The target is SixA, a phosphohistidine phosphatase from Ignavibacteriota; the sequence shown may be one domain of the protein.

Target sequence: MLLYIVRHGIAERPNGFMQDRDRSLTEEGKTIVSQLGKALFKKGVHPDAIITSPYLRAKQTADLLAAGLNPPSIVEVDDRLKPNSTPALLQEILMEHSGAESIMIVSHEPAVSDFATALCANNADRVYGFSPSSVCCVVIESIPTIRGSLYWFESAEEIIRSMS

Starting binder, an 89-residue minibinder: SEEAEVAKKLSELNAQFKKLRNSNLSNLEKKKKAEAGMKVIEPLMKKYAKNPAAAMGFLLVYYKFRFLYRKAGYLAYYEEAKRKGIPIQ

In silico complex, binder last:
């Protein structure tokens, strides 16, 4: 199984009158994510499902990515991908999707970095820092005991530029 | 033995899953057959509920059929919406 770990795109700043879950992508963030979806398709990324945090910025990221990935990918909302997600919660999601050949998840820092660190045990000393819309691809080698290997990890800019 | 019986049944179910996933069947037919796979596995999960390794094995193959059921159902809906000229994102 291939796992694509995505941090949501560039979001509006907190304004004190809005719940954090309702913060949307900026217009720049939407533009970059739309370009990223098309570039990921050219790169050969074809997830069987996109599973996203319910937070608006993550859901918008997932929907824009799905629009660029052809044919349409199923977008699923899963509360376990909220900002306080953990590798144990990700393990439950992956078990439930064991029939997939590839899965994309859209979540938040620091959870996305924690996922990469936990899955890529042979690179345990590597620091994973996700910029907005960056993508980490992991080859999942075992499901009940989740273990994986890093395949690639790139920023949105790197992916978009390389597929231009 | 129970272990041998379980291993044989899991091997058969995983082969059936792979054959169905890789088939040229329509998405509607894949949905129907995936549901049938889920219904075959449900009593096996109950039968082996007190054997943790068997229960986990049947749960994982149940999840495989359930995922194919949902994916094929979605793709069948997408195909129908396109045929009817209903807008899809």
């Amino acid at each position: 199984m291939l796992l694509y770990i995505v941090r949501h795109g560039i979001a509006e700043r907190p304004n004190g009158f809005m719940q954090d879950r309702d913060r949307s992508l900026t217009e720049e963030g939407k533009t970059i994510v739309s370009q990223l979806g098309k570039a990921l398709f050219k790169k050969g990324v074809h997830p069987d499902a996109i599973i996203t945090s319910p937070y608006l910025r993550a859901k918008q990221t997932a929907d824009l990515l799905a629009a660029g990935l052809n044919p349409p990918s199923i977008v699923e909302v899963d509360d376990r991908l909220k900002p306080n997600s953990t590798p144990a919660l990700l393990q439950e999601i992956l078990m439930e999707h064991s029939g997939a050949e590839s899965i994309m998840i859209v979540s938040h820092e620091p959870a996305v970095s924690d996922f990469a660190t936990a899955l890529c045990a042979n690179n345990a000393d590597r620091v994973y820092g996700f910029s907005p819309s960056s993508v980490c691809c992991v080859v999942i080698e075992s499901i009940p005991t989740i273990r994986g290997s890093l395949y690639w990890f790139e920023s949105a800019e790197e992916i978009i530029r390389s597929m231009s | 033995s129970e272990e041998a019986e379980v291993a044989k049944k899991l091997s058969e179910l995983n082969a059936q899953f792979k054959k169905l996933r890789n088939s040229n069947l329509s998405n509607l037919e894949k949905k129907k057959k995936a549901e049938a796979g889920m219904k075959v596995i449900e009593p096996l999960m109950k039968k082996y509920a007190k054997n943790p390794a068997a229960a986990m094995g049947f749960l994982l193959v149940y999840y495989k059929f359930r995922f194919l059921y949902r994916k094929a159902g979605y793709l069948a809906y997408y195909e129908e919406a396109k045929r009817k000229g209903i807008p899809i994102q």

The site on SixA is mostly loop, including Asp48, Pro72 to Ile74, Ser98 to Glu101 and Pro144. A helix contributes Met95 to His97, and strands contribute Ala49 and Glu76. The binder meets this surface mainly with its third helix. All structures and effects described here come from modelling and have not been checked by experiment.

## Round 1: Tyr63 and Lys64

Mutating the binder's Tyr63 to Arg and Lys64 to Thr greatly reduces predicted binding. In the parent sequence, the best design so far, Tyr63 rests on the target's Met95 and Glu96, and Lys64 on its Ser98 and Gly99. The variant has no reliable bound structure. Losing the ring or shortening its neighbour could each be responsible.

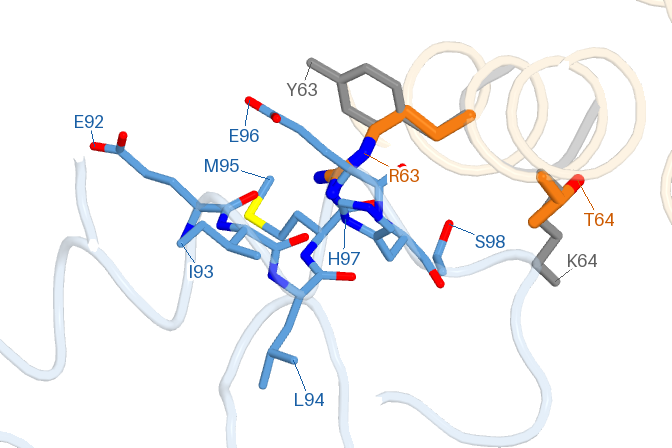
Tyr63 to Arg and Lys64 to Thr, overlaid on the parent pose near target Met95, Glu96 and Ser98, with old side chains gray, new ones orange and target residues blue. Here and below, any dashes link polar atoms that lie close in one sampled model; the text follows the consensus of the predictions, so the two can differ.

## Round 2: Lys8, Gly37 and Phe67

Lys8 to Ile, Gly37 to Ala and Phe67 to Tyr together score below the parent sequence. Only position 67 contacts the target, lying against its Asp48, Ala49, His97, Gly99 and Ala100. Tyrosine exchanges the packing on Ala49 for a hydrogen bond to its backbone. That bond may not repay the cost of burying a hydroxyl, though the other two mutations could also contribute.

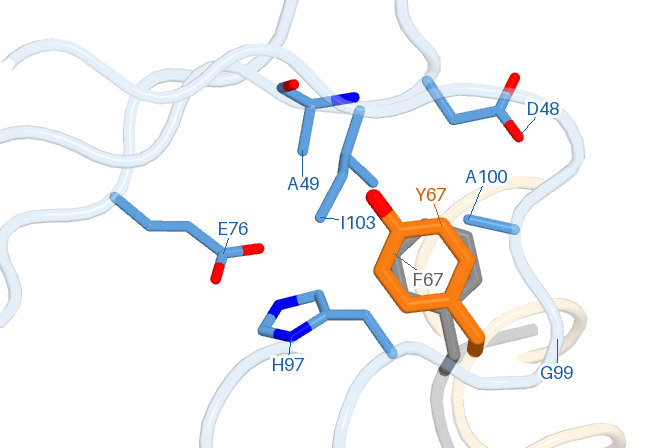
Phe67 to Tyr among target Asp48, Ala49, His97, Gly99 and Ala100.

## Round 3: Arg21, Lys64 and Tyr78

With Arg21 to Leu, Lys64 to Arg and Tyr78 to Phe, the predicted effect is strongly negative. In the parent, Arg21 on the first helix grazes the target's Gly99 and Glu101, Lys64 lies along the same loop, and Tyr78 sits on the target's Pro72. The variant cannot be placed with confidence, and the cause remains unresolved.

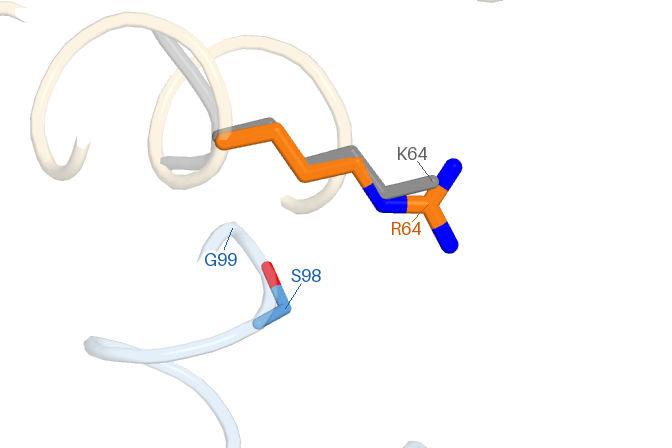
Lys64 to Arg, overlaid on the parent pose beside target Ser98 and Gly99.

## Round 4: Leu60

Leu60 to Met is predicted to be beneficial and enters the parent sequence. Leucine touches the target's Met95 and Pro144, with a backbone hydrogen bond involving its Ser98; methionine keeps only the Met95 contact. A flexible, unbranched chain may fit more comfortably here, but the contacts alone do not explain the gain.

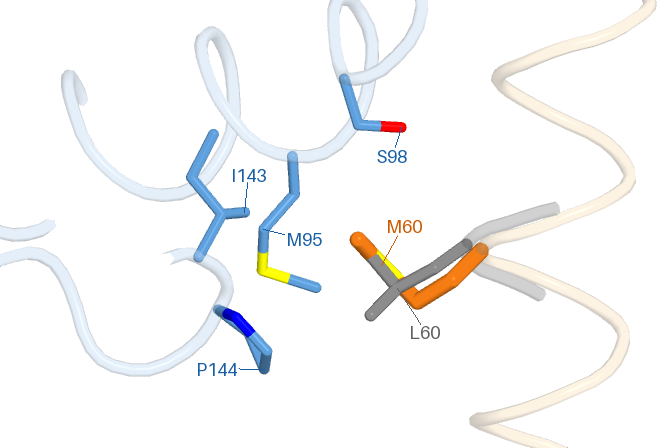
Leu60 to Met near target Met95, Ser98 and Pro144.

## Round 5: Lys71

Lys71 to Tyr scores far below the parent sequence. The lysine lies against the target's Asp48 and forms a salt bridge with it, whereas the tyrosine variant finds no dependable pose. This single mutation suggests that a bulky, neutral ring is a poor substitute for a flexible cation beside the carboxylate.

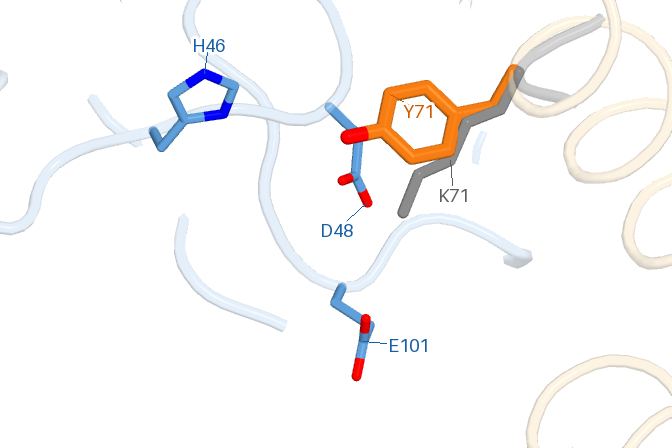
Lys71 to Tyr, overlaid on the parent pose near target His46, Asp48 and Glu101.

## Round 6: Tyr77

Tyr77 to Ala leaves predicted binding essentially unchanged. Although position 77 is on the third helix, neither residue makes lasting contact with the target, so the ring appears dispensable. The parent sequence retains Tyr77.

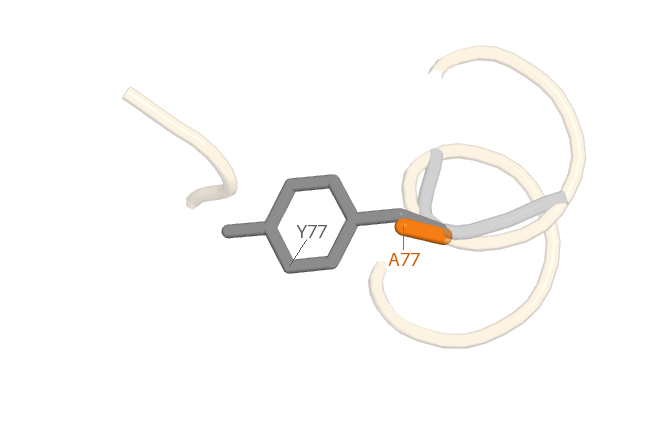
Tyr77 to Ala, with no target residue near enough to draw.

## Round 7: Lys19, Asn22 and Met56

Predicted binding is improved by Lys19 to Ala, Asn22 to Ala and Met56 to Phe, and all three are carried forward. Methionine touches the target's Met95, while the broader phenylalanine also reaches its Pro144. Neither first-helix position contacts the target, but nearby Arg21 gains a hydrogen bond to the backbone of target Gly99. Better nonpolar coverage and alanine's preference for helices are both plausible contributors.

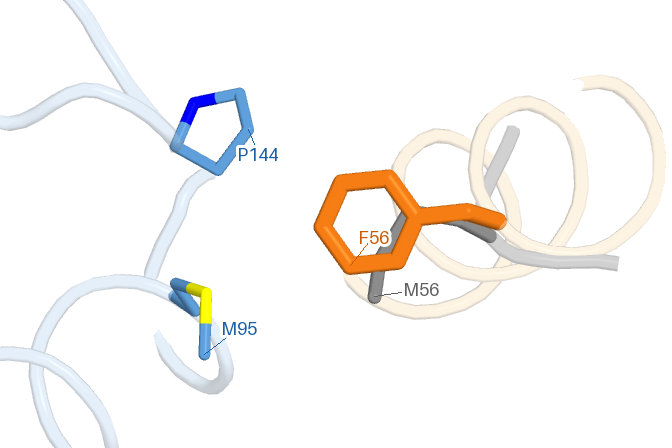
Met56 to Phe beside target Met95 and Pro144.

## Round 8: Tyr63 and Tyr74

Tyr63 to His with Tyr74 to Ile is predicted to be strongly deleterious. Tyr63 covers the target's Met95 and Glu96, while Tyr74 leans on its Ile74 and hydrogen-bonds to the backbone of its Pro72. No convincing complex remains. Both replacements are smaller, so lost packing at either position may be the cause.

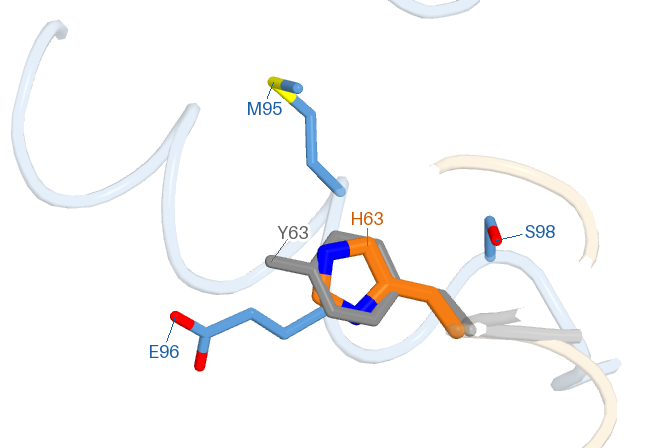
Tyr63 to His near target Met95, Glu96 and Ser98.

## Round 9: Lys64 and Lys71

For Lys64 to Arg and Lys71 to Met, the predicted effect is negative. Arginine preserves the contacts with target Ser98 and Gly99, and the binder's Tyr74 picks up target Ser73. Methionine still touches target Asp48 but cannot form the salt bridge. Together with round 5, this points to the lost charge, although an effect of Arg64 cannot be excluded.

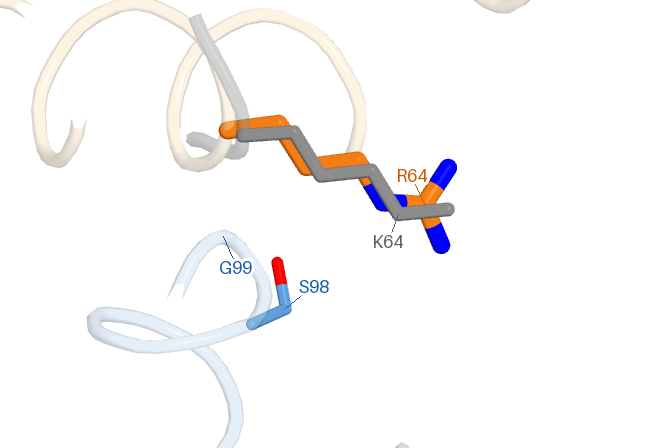
Lys64 to Arg beside target Ser98 and Gly99.

## Round 10: Arg21, Phe56 and Phe67

Arg21 to His, Phe56 to Val and Phe67 to Lys sharply reduce predicted binding, and the pose becomes uncertain. Three contacts are altered at once: Arg21 at the target's Gly99 and Glu101, Phe56 on its Met95 and Pro144, and Phe67 between its Asp48 and the His97 to Ala100 stretch. The shorter side chains may fall out of reach, and lysine puts a charge where a nonpolar ring sat.

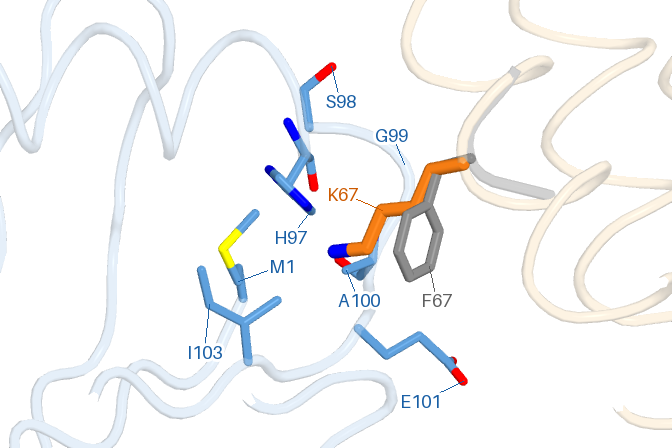
Phe67 to Lys, overlaid on the parent pose near target His97, Gly99 and Ala100.

## Round 11: Arg66

Arg66 to Asn scores above the parent sequence and is kept. Arginine only brushes the target's Glu96, and asparagine makes no persistent contact. Elsewhere, the binder's Tyr74 gains target Ser73, Lys64 loses target Ser98, and Tyr78 loses a hydrogen bond to target Asn70. These shifts offer no clear explanation, but a positive charge appears unnecessary at this position.

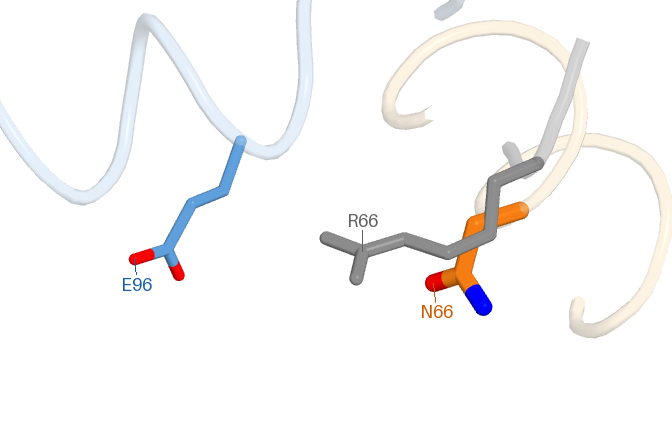
Arg66 to Asn near target Glu96.

## Round 12: Glu3 and Tyr74

The predicted effect of Glu3 to Gln and Tyr74 to Phe is positive, so both join the parent sequence. Position 3 has no steady contact with the target. Phe74 keeps the packing on target Pro72, Ser73 and Ile74 while giving up the hydrogen bond to the Pro72 backbone, and the binder's Phe67 loses touch with target Gly99. The ring seems to matter more than the hydroxyl, though the gain cannot be assigned to either mutation.

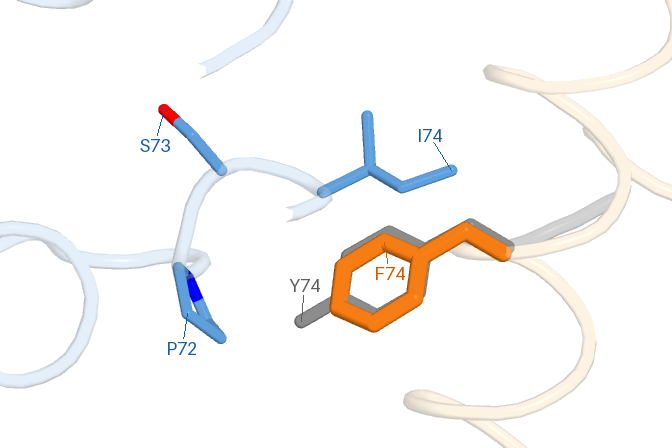
Tyr74 to Phe against target Pro72, Ser73 and Ile74.

## Round 13: Tyr63 and Phe67

Tyr63 to Val and Phe67 to Asp score far below the parent sequence, leaving no trustworthy pose. The two rings, one helical turn apart, cover the target's Met95 and Glu96 and its Asp48, Ala49, His97 and Ala100, respectively. Valine probably cannot fill the same space, and aspartate may be repelled by target Asp48.

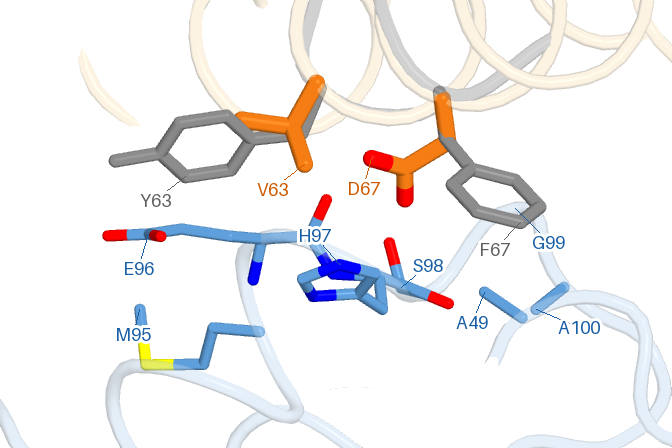
Tyr63 to Val and Phe67 to Asp, overlaid on the parent pose near target Ala49 and Met95 to Ala100.

## Round 14: Lys64, Arg70 and Lys71

Combining Lys64 to Thr, Arg70 to Leu and Lys71 to His is predicted to be highly deleterious. In the parent, Lys64 touches target Gly99, Arg70 pairs with target Glu76 and hydrogen-bonds to its His97, and Lys71 pairs with its Asp48. The variant has no well-defined binding mode, plausibly because the partners of both target carboxylates are removed.

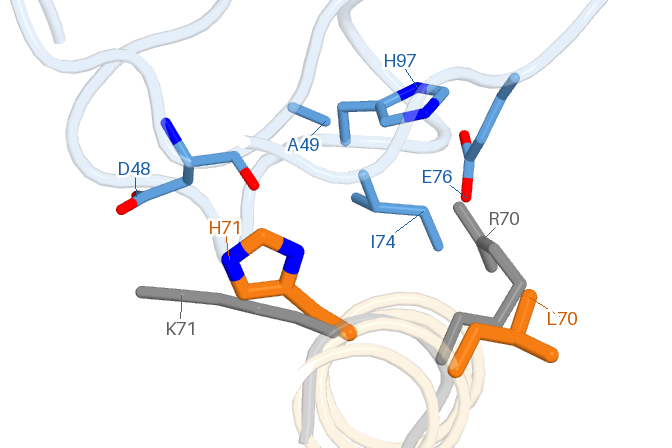
Arg70 to Leu and Lys71 to His, overlaid on the parent pose near target Asp48, Glu76 and His97.

## Round 15: Tyr63, Arg70 and Phe74

Predicted binding is much reduced by Tyr63 to Phe, Arg70 to Asn and Phe74 to Tyr. Asn70 reaches neither target Glu76 nor His97, and Phe63 keeps target Glu96 but loses Met95. Tyr74 restores the hydrogen bond to the target's Pro72 backbone but packs only on its Ile74. The binder shifts, with Phe17, Phe67 and Leu75 losing target Gly99, Ala49 and Pro71, respectively. The missing salt bridge is a likely contributor.

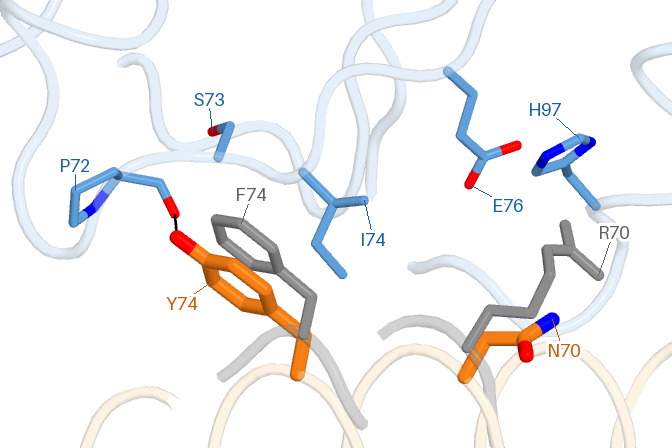
Arg70 to Asn and Phe74 to Tyr near target Pro72, Ile74, Glu76 and His97.

## Round 16: Arg70

On its own, Arg70 to Leu has a large negative predicted effect. The salt bridge to target Glu76 and the hydrogen bond to target His97 give way to a glancing contact with its Ile74, and the binder's Phe67 regaining target Gly99 does not compensate. The position appears to need arginine's reach and charge, which also fits rounds 14 and 15.

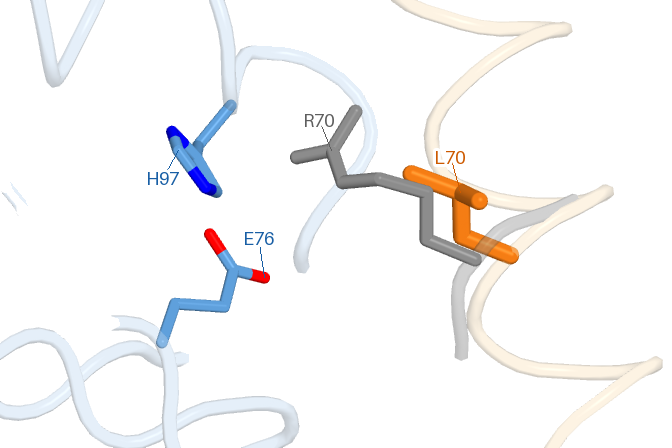
Arg70 to Leu near target Glu76 and His97.

## What the predictions favor

The best design comes from round 12 and scores far above the start, with a confidently modelled interface. It carries Glu3 to Gln, Lys19 to Ala, Asn22 to Ala, Met56 to Phe, Leu60 to Met, Arg66 to Asn and Tyr74 to Phe.

Final sequence: SEQAEVAKKLSELNAQFKALRASNLSNLEKKKKAEAGMKVIEPLMKKYAKNPAAAFGFLMVYYKFNFLYRKAGFLAYYEEAKRKGIPIQ

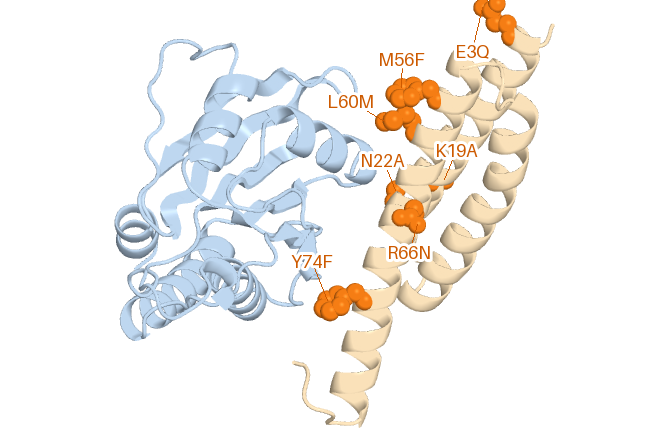
The final complex, with the target pale blue, the binder pale orange and side chains that differ from the start as orange spheres.

The predictions favor a helix presenting aromatic and nonpolar side chains alongside two long cations. Arg70, paired with target Glu76, and Lys71, paired with target Asp48, have the clearest support, since a single substitution at either is very costly.

Binder Phe56 and Met60 suit the nonpolar patch at target Pro144 and Met95. Tyr63 covers target Met95 and Glu96, Phe67 lies among target Ala49, His97 and Ala100, and Phe74, Leu75 and Tyr78 cover the target loop from Pro71 to Ile74. Binder Phe17, Arg21 and Lys64 meet the target's Gly99. Among these positions, only Met60 is supported by a mutation made alone.

The models argue against neutralizing binder positions 70 and 71 and, from combined mutations, against small or charged replacements for the rings at 56, 63, 67 and 74. An extra hydroxyl at 67 or 74 brings no evident predicted benefit, even when it forms a hydrogen bond.